# Notebook: a nanobody against a carboxyltransferase domain

## The target surface under the binder

The target was a carboxyltransferase domain-containing protein from Rhodobacterales. The surface in question mixed strand residues (Met143, Thr144, Tyr153, Gln184, Phe188) with loops, chiefly Phe147 to Gln151 and Asn190 to Trp196, plus Gly19, Leu20, Ile31, Leu61, Leu156, Arg165, Val169 and Ile182. It therefore offered greasy patches, exposed backbone and a positive charge at Arg165.

The binder was a nanobody, which meets its target mainly through three loops, CDR1 to CDR3. Every structure and every binding outcome below was computed; nothing was measured at the bench. Residues are numbered sequentially along each chain, not by an antibody scheme.

Target sequence: MQKNERYMTDNFPKMSFVGLDGILVQFSQEICENGNSAALAFRQEIEKKNHPYIIESSNSLTAAYFRIDIKIAAADSILNFFDDVLKEKNWYTSQLPSNRKLFTIPCVFGTDLAPQFEKVIKLAKLSRAQAISEFTRTKTRVMTIGFSPGQPYAGLLSEKWDVPRLAEVSKNVPKSALVCAIRQLIIFSNSTPTGWHHIGQTAFECFNSNRQQPILLNPGDEITFLEINPSELAQIKSNNSDGLGGVKISEIRT

Starting nanobody, the first reference: DVQLVESGGGLVQAGGSLGLSCAASGTNFIIAILGWYRQAPGKQREMVATSSPDGRTNYADSAKGRFTISRDNAKNTVYLQMNSLKPEDTAVYYCNYLDVDAGLKYPEYWGQGTQVTVSS

Here is the predicted structure of the unmutated complex.
Amino acid sequence: MQKNERYMTDNFPKMSFVGLDGILVQFSQEICENGNSAALAFRQEIEKKNHPYIIESSNSLTAAYFRIDIKIAAADSILNFFDDVLKEKNWYTSQLPSNRKLFTIPCVFGTDLAPQFEKVIKLAKLSRAQAISEFTRTKTRVMTIGFSPGQPYAGLLSEKWDVPRLAEVSKNVPKSALVCAIRQLIIFSNSTPTGWHHIGQTAFECFNSNRQQPILLNPGDEITFLEINPSELAQIKSNNSDGLGGVKISEIRT
Amino acid sequence: DVQLVESGGGLVQAGGSLGLSCAASGTNFIIAILGWYRQAPGKQREMVATSSPDGRTNYADSAKGRFTISRDNAKNTVYLQMNSLKPEDTAVYYCNYLDVDAGLKYPEYWGQGTQVTVSS
Repeated sequence: MQKNERYMTDNFPKMSFVGLDGILVQFSQEICENGNSAALAFRQEIEKKNHPYIIESSNSLTAAYFRIDIKIAAADSILNFFDDVLKEKNWYTSQLPSNRKLFTIPCVFGTDLAPQFEKVIKLAKLSRAQAISEFTRTKTRVMTIGFSPGQPYAGLLSEKWDVPRLAEVSKNVPKSALVCAIRQLIIFSNSTPTGWHHIGQTAFECFNSNRQQPILLNPGDEITFLEINPSELAQIKSNNSDGLGGVKISEIRT
Repeated sequence: DVQLVESGGGLVQAGGSLGLSCAASGTNFIIAILGWYRQAPGKQREMVATSSPDGRTNYADSAKGRFTISRDNAKNTVYLQMNSLKPEDTAVYYCNYLDVDAGLKYPEYWGQGTQVTVSS
């Protein structure tokens, strides 16, 4: 078992083939802020160059993925192109891309709708007002979309939110719940069992087939919240066929 | 410390059936994607079947219609029922556990493997 060899980061960024026509450029083994920033910025630069061999691209965690038109170019020439771009600068000090979106999501914090909020803020040593001020004033980056369709994993939160998962798994946390653990936030796309703390409740549906774009969030986007009360959430739910849940989406400019 | 122990492997005649099980300690299956993988000599390990927390299952084309994955979350045990076995099913079969409730990390664990040999 060679677990410690994985934490030797001396070979990043790492470029490799994935499948028949994919190239993965990974900037770190573990999730970290500068590895995520590097991957987002590198993908943006590759797309800006508008190279004809590149059909599509995406980001997840600390990596950028590119699908290549192998009918047009030899693999070695494409790898040389990526390597040349990697050598152009220190990607780990990159500014975040300018064409990301901010999602401001109406959220009820605590109450019977999100029953673990009061316990979590005691663990974080914050008053209710301080905790809500953080969630409504802090923009948290979507690091990946995973597991369930459109489901964001956002972080990292400040260290006060390094709270462990519940020892006893909650069996049925509802769709659109805001949950917190280990310096991270998730908004559930489906009702699910979890060890994460149910701290807020929204009406935002991460996936909704009634929308022209069923999945709205992408890696690199940012999430923040607007505090509402339960009556306001009920009002939003009464006319929520497109699953927007009262969200306001704005562009992030550099 | 997550430990996965496979059992039920052995020698079986072509056309026969065999049931594998994998018992886990130090973990909770209700939040996991569970899987059976296999590796024949000189080949790469390949997926055979997976079971998701929401009850969905997926099978490799070579296993569809012949193999059935099932799980017992209360016993932390996952099963693979293999029917209509063929000599090409001969491999070491591995149990896999993927924690999908661990946030941005997806800790993955493997068992030691159990040998399945199908004679013609």

The model could not place this starting nanobody on the target with confidence, so its contacts were unknown.

## The long third loop

The first variant carried Lys105Asp, in CDR3. It was predicted to bind about as well as the reference, which stayed unchanged. The replacement reversed the side chain's charge, but neither version was placed reliably, so the contacts could not explain the result.

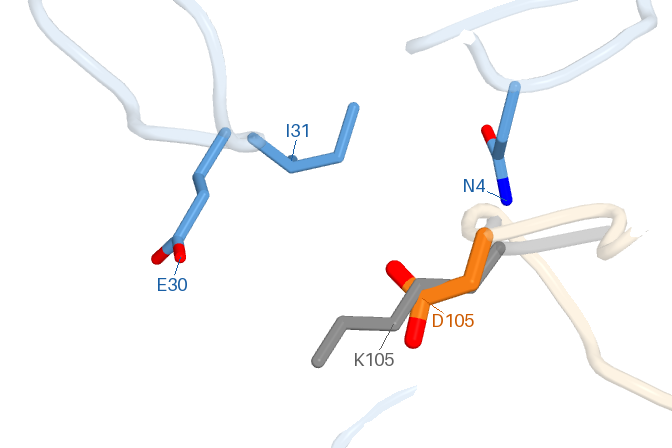
Close-up of Lys105Asp, with the old side chain in gray, the new one in orange and the target's Asn4, Glu30 and Ile31 in blue. Each close-up shows one of several predicted models, with close polar atoms joined by dashes; the discussion ignores those that don't recur across predictions.

The next variant paired two CDR3 replacements, Asp101Glu and Leu104Ile. By the model, it was less likely to bind than the reference and was set aside. Glu keeps the charge of Asp on a longer side chain, while Ile rearranges the same greasy bulk as Leu. With no dependable placement before or after, the effect could not be assigned to either.

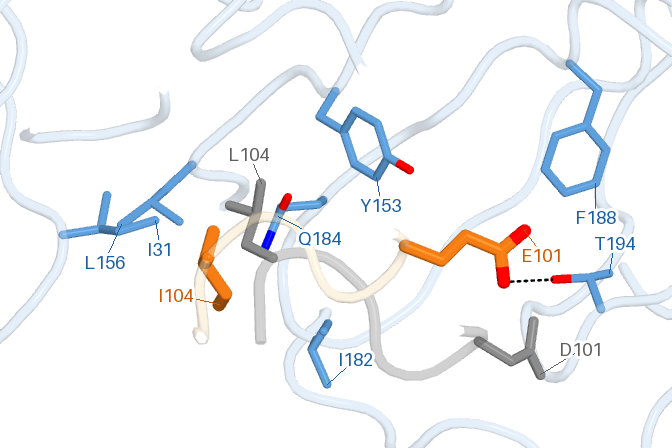
Close-up of Asp101Glu and Leu104Ile, with the target's Ile31, Tyr153, Leu156, Ile182, Gln184, Phe188 and Thr194.

Val100Met, also in CDR3, was then tried on the same reference. The prediction barely moved, and the reference was kept. Met is longer and more flexible than Val but still greasy; again, there were no trustworthy contacts to compare.

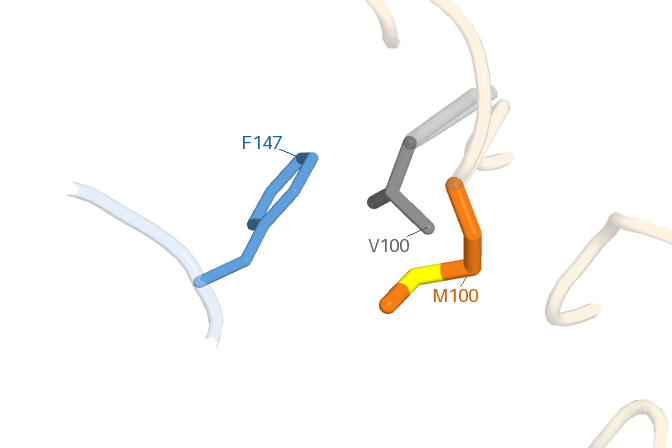
Close-up of Val100Met, with the target's Phe147.

Leu104Ile was next tested alone. This variant was predicted to bind better, and it became the reference. The model now placed the complex with confidence: the binder's Ile104 sat against the target's Ile31, Leu61, Tyr153 and Gln184, and its backbone hydrogen-bonded to Gln184. A greasy side chain plausibly suits this largely nonpolar pocket, though the old Leu had no reliable contacts for comparison. The result also showed that adding Asp101Glu to this replacement had hurt the prediction.

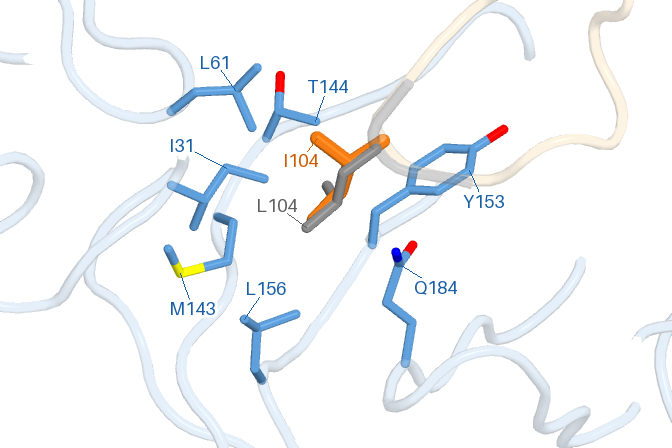
Close-up of Leu104Ile, with the target's Ile31, Leu61, Met143, Thr144, Tyr153, Leu156 and Gln184.

On that reference, Asp101Asn changed a neighboring part of CDR3. It was predicted to bind far worse and was dropped. The binder's Asp101 had formed a salt bridge with the target's Arg165, and its side chain had hydrogen-bonded to Thr194 and to the backbone of Gly195. It also touched Thr194, while its own backbone bonded to Arg165 and Trp196. With Asn, the confident placement vanished. Asn is similar in size but uncharged, so the negative charge probably mattered.

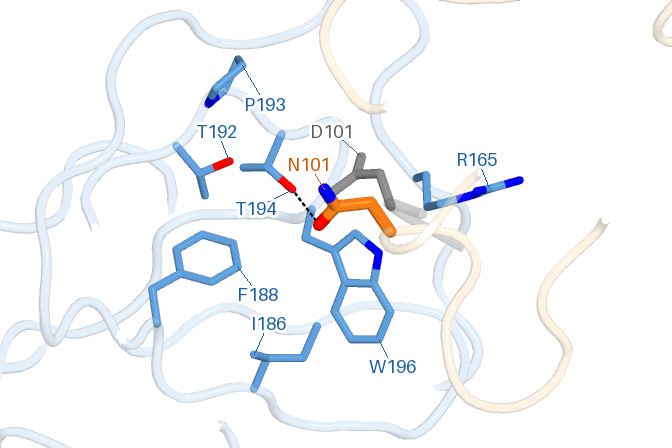
Close-up of Asp101Asn, with the target's Arg165, Ile186, Phe188, Thr192, Pro193, Thr194 and Trp196.

Tyr106His followed, near the end of CDR3. The model saw no real difference, and the reference stood. Both side chains lay against the target's Phe147, and the binder's Leu98 gained contact with that same residue. Since Tyr and His both have flat aromatic rings, either could probably serve here.

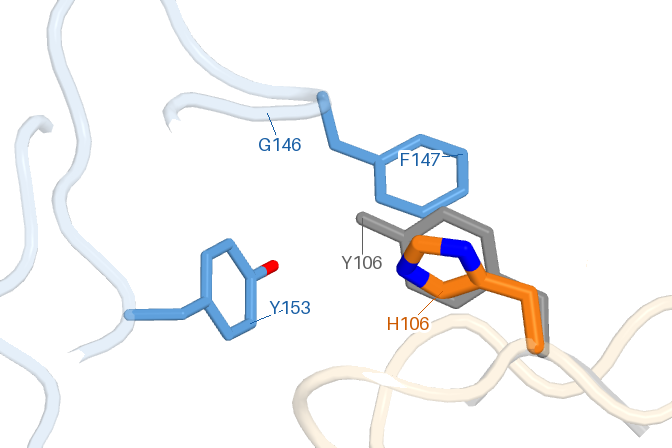
Close-up of Tyr106His, with the target's Gly146, Phe147 and Tyr153.

Another variant joined Val100Trp with Ile104Val. It was far less likely to bind, by the model, and the reference was retained. Before the change, the binder's Val100 touched the target's Phe147, and Ile104 held its pocket and its backbone bond to Gln184. Afterward, no contact could be trusted. Trp is much bulkier than Val, and Val is slightly smaller than Ile; either change, or both, could have been responsible.

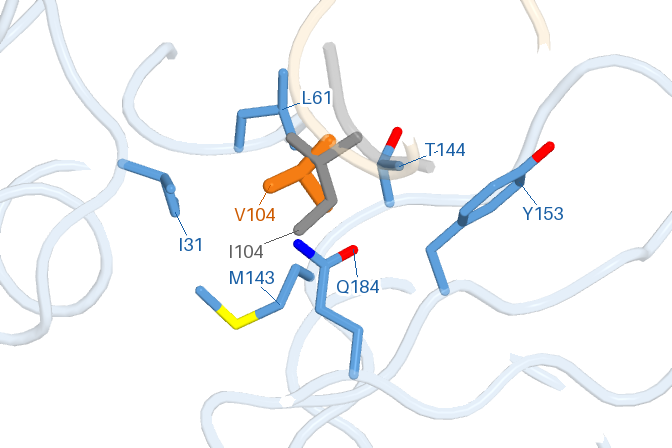
Close-up of Ile104Val, with the target's Ile31, Leu61, Met143, Thr144, Tyr153 and Gln184.

Val100Arg was then placed on the reference. It was predicted to bind better and was carried forward. Arg100 kept the contact with the target's Phe147 and added side-chain hydrogen bonds to Thr192 and to the backbone of Pro193, plus a backbone bond to Tyr153. Elsewhere, the binder's Ile31 met Thr194, Asp54 met Asn190 and Leu98 met Phe147. The salt bridge from the binder's Asp101 to Arg165 disappeared, so that one link was evidently not indispensable. A likely gain was Arg's long polar side chain, which can form hydrogen bonds that Val's cannot.

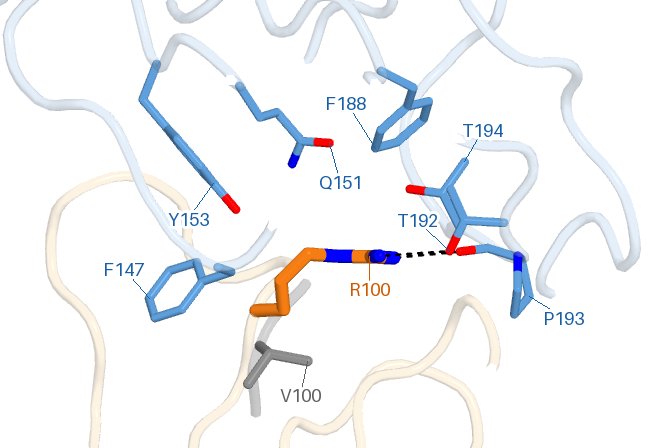
Close-up of Val100Arg, with the target's Phe147, Gln151, Tyr153, Phe188, Thr192, Pro193 and Thr194.

## Where the first and third loops meet the target

The next variant combined Ile31Val in CDR1 with Lys105Tyr in CDR3. The model favored it over the reference, and both replacements were kept. The binder's Val31 held the same neighbors as Ile had, the target's Val169 and Thr194. Lys105 had made no steady contact, whereas Tyr105 lay against the target's Ile31. Arg100 lost its backbone bond to Tyr153. The new aromatic contact may have helped, but the pair was never separated.

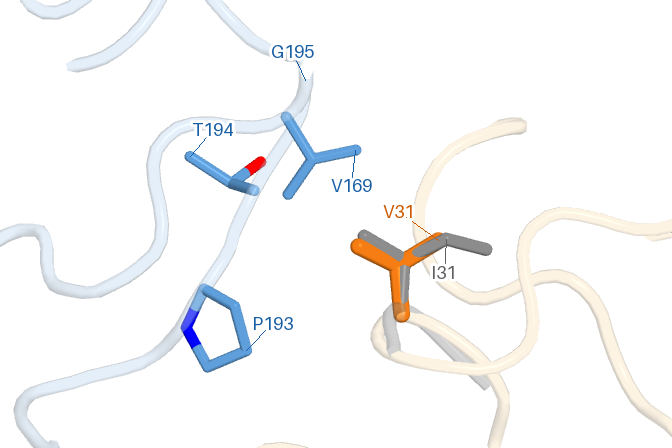
Close-up of Ile31Val, with the target's Val169, Pro193, Thr194 and Gly195.

Ile33Tyr in CDR1 and Gly103Asp in CDR3 were also tried together. This variant was predicted to bind far worse, and neither replacement was kept. The binder's Ile33 had rested on the target's Phe147, while Gly103 had only grazed Tyr153, Ile182, Gln184 and Trp196. The confident placement was lost. Tyr adds size and a polar group, and Asp adds charge where there had been no side chain; which did the harm remained unclear.

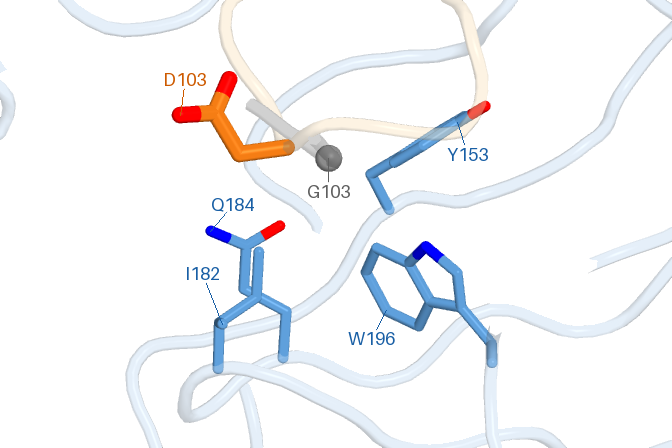
Close-up of Gly103Asp, with the target's Tyr153, Ile182, Gln184 and Trp196.

## The second loop

Arg56Trp moved the work to CDR2. It was more likely to bind, by the model, and became the reference. Arg56 had touched only the target's Pro149; Trp56 spread over Phe147, Ser148 and Pro149. The binder's Ser52 gained a side-chain hydrogen bond to the backbone of Phe147, and Asp54 reached Thr192. Trp's broad aromatic surface probably suited this patch better than a charged chain.

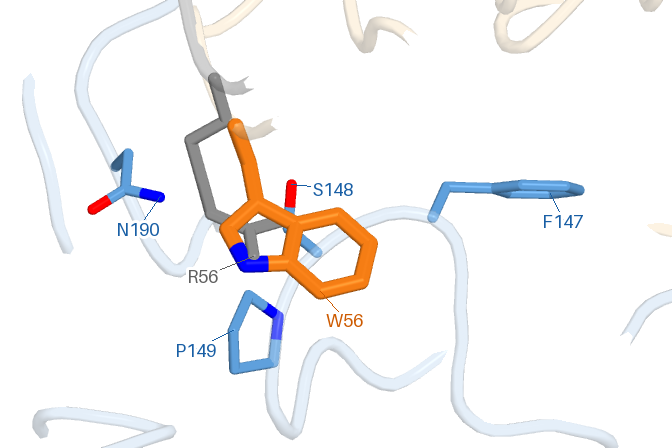
Close-up of Arg56Trp, with the target's Phe147, Ser148, Pro149 and Asn190.

## The start and middle of the third loop

Leu98Gly removed a whole side chain near the start of CDR3. The variant was predicted to bind better, and the replacement stayed. Yet Leu98 had been touching the target's Phe147, and Gly98 made no steady contact. The binder's Val31 gained Pro193 and Ile104 gained Leu156, while Trp56 let go of Phe147. These mixed shifts did not clearly explain the improvement.

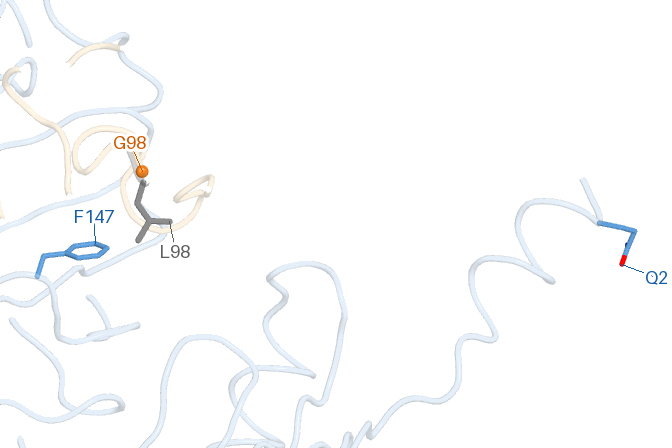
Close-up of Leu98Gly, with the target's Gln2 and Phe147.

Asp101Trp returned to the middle of the loop. Its predicted binding was far worse, so Asp101 was restored. Asp had bonded through its side chain to the target's Thr194 and the backbone of Gly195, through its own backbone to Arg165 and Trp196, and had touched Thr194 and Trp196. Trp kept only the backbone bond to Arg165, while packing against Arg165, Leu166, Val169 and Gly195. The binder's Val31 also regained Thr194. The added greasy contact apparently did not replace what a small, charged side chain had provided.

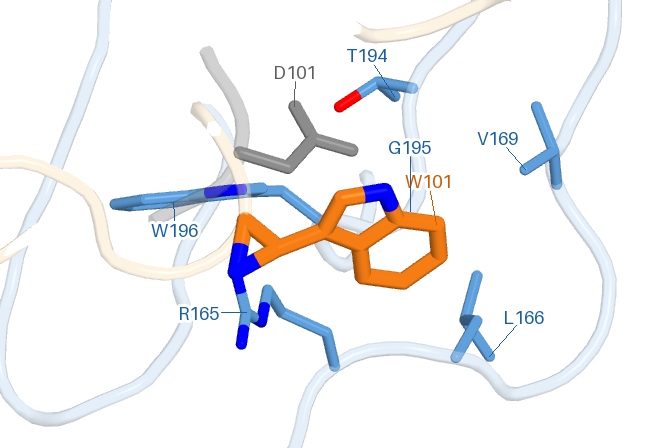
Close-up of Asp101Trp, with the target's Arg165, Leu166, Val169, Thr194, Gly195 and Trp196.

## The first loop against Phe147

Ile33Trp was tested in CDR1. The model put it far below the reference, which was left alone. Both Ile33 and Trp33 rested on the target's Phe147, but contacts around them were lost: the binder's Val31 and Pro53 each left Pro193, and Ser52 lost its bond to the backbone of Phe147. Trp's extra bulk may have pushed these neighbors out of place.

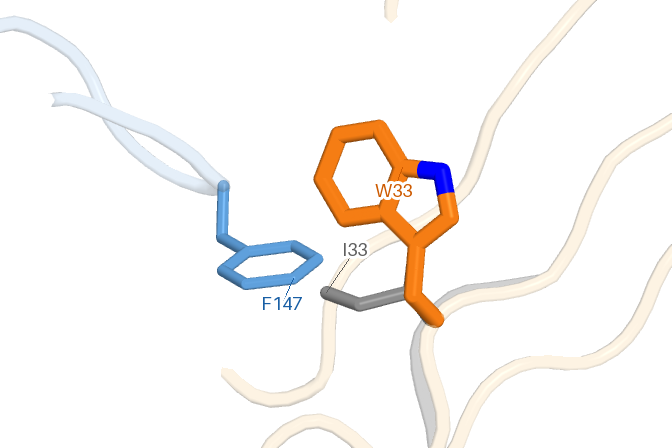
Close-up of Ile33Trp, with the target's Phe147.

## The third loop beside Gln184

Ile104Leu restored the starting residue within the now much-altered reference. Predicted binding was essentially level, and Ile104 was retained. Ile had touched the target's Ile31, Leu61, Leu156 and Gln184; Leu touched Met143, Tyr153 and Gln184. The backbone bond to Gln184 survived, although the binder's Gln44 lost Gly19. Two greasy side chains of equal size seemed interchangeable in this setting.

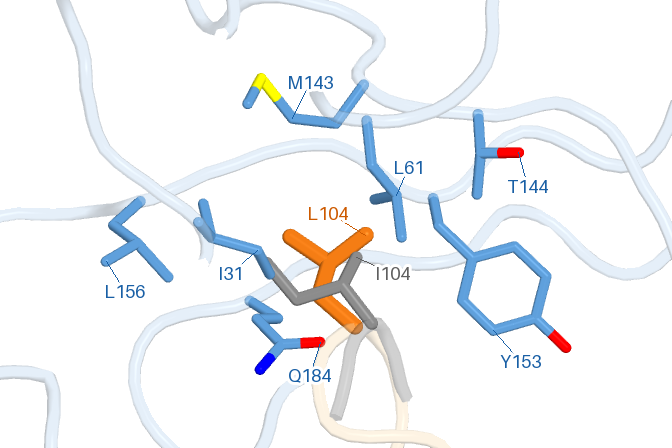
Close-up of Ile104Leu, with the target's Ile31, Leu61, Met143, Thr144, Tyr153, Leu156 and Gln184.

Gly103Arg came next, one position earlier. It was predicted to bind far worse and was rejected. Gly103 had only skimmed the target's Tyr153, Ile182, Gln184 and Trp196; Arg103 pressed on Ile182, and the whole binder shifted. The binder's Val31 lost Pro193, Gln44 lost Gly19 and Arg100 lost Phe188. There was probably little room for a long, charged side chain.

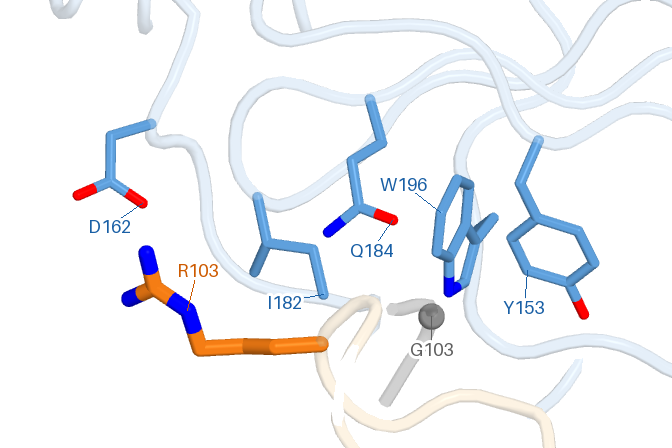
Close-up of Gly103Arg, with the target's Tyr153, Asp162, Ile182, Gln184 and Trp196.

## The finished complex

The best design was the Leu98Gly variant, which also carried Ile31Val, Arg56Trp, Val100Arg, Leu104Ile and Lys105Tyr. It was predicted to bind far better than the starting nanobody, in a confidently modelled complex.

Final sequence: DVQLVESGGGLVQAGGSLGLSCAASGTNFIVAILGWYRQAPGKQREMVATSSPDGWTNYADSAKGRFTISRDNAKNTVYLQMNSLKPEDTAVYYCNYGDRDAGIYYPEYWGQGTQVTVSS

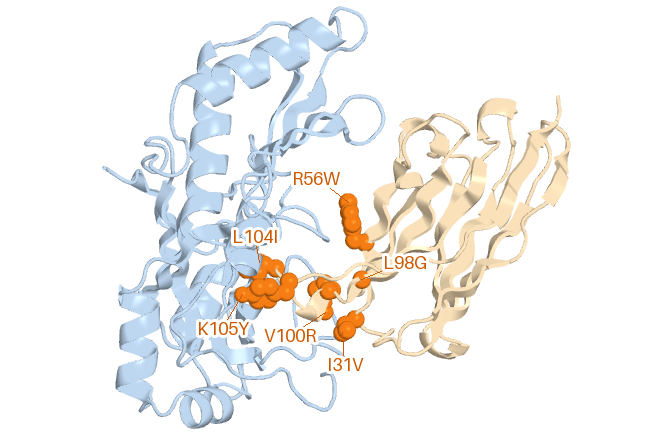
The whole final complex, with the target in pale blue, the binder in pale orange and the side chains that differ from the start as orange spheres.

## What this target wants from a binder

The predictions favored a CDR3 that carried most of the interface. At 101 they favored Asp: Asn and Trp were each far worse, and Glu hurt when added to Leu104Ile. At 100, Arg was favored for its bonds to the target's Thr192 and Pro193, while Met merely matched Val in the starting design. Position 104 called for a greasy side chain. Ile beat Leu early but only equaled it later, and Val was tried only alongside Trp100.

Gly103 was best left bare: Arg was far worse, and Asp failed in company with Tyr33. Gly was also favored at 98, for reasons the contacts left open. Tyr and His were equivalent at 106, against the target's Phe147. Tyr105 arrived together with Val31, so the credit for either is unsettled.

In CDR2, the predictions favored a broad aromatic at 56, over the target's Pro149. In CDR1, they favored keeping the modest, greasy Ile33 against Phe147 and avoiding Trp there; Tyr was tested only with Asp103. Untested but present in the final model were the binder's Asp99, in a salt bridge with Arg165, and Asp54, bonded to Ser148 and Asn190. Overall, the predictions favored acids near Arg165, greasy or aromatic side chains on the nonpolar patches, and no added bulk where the fit was already close.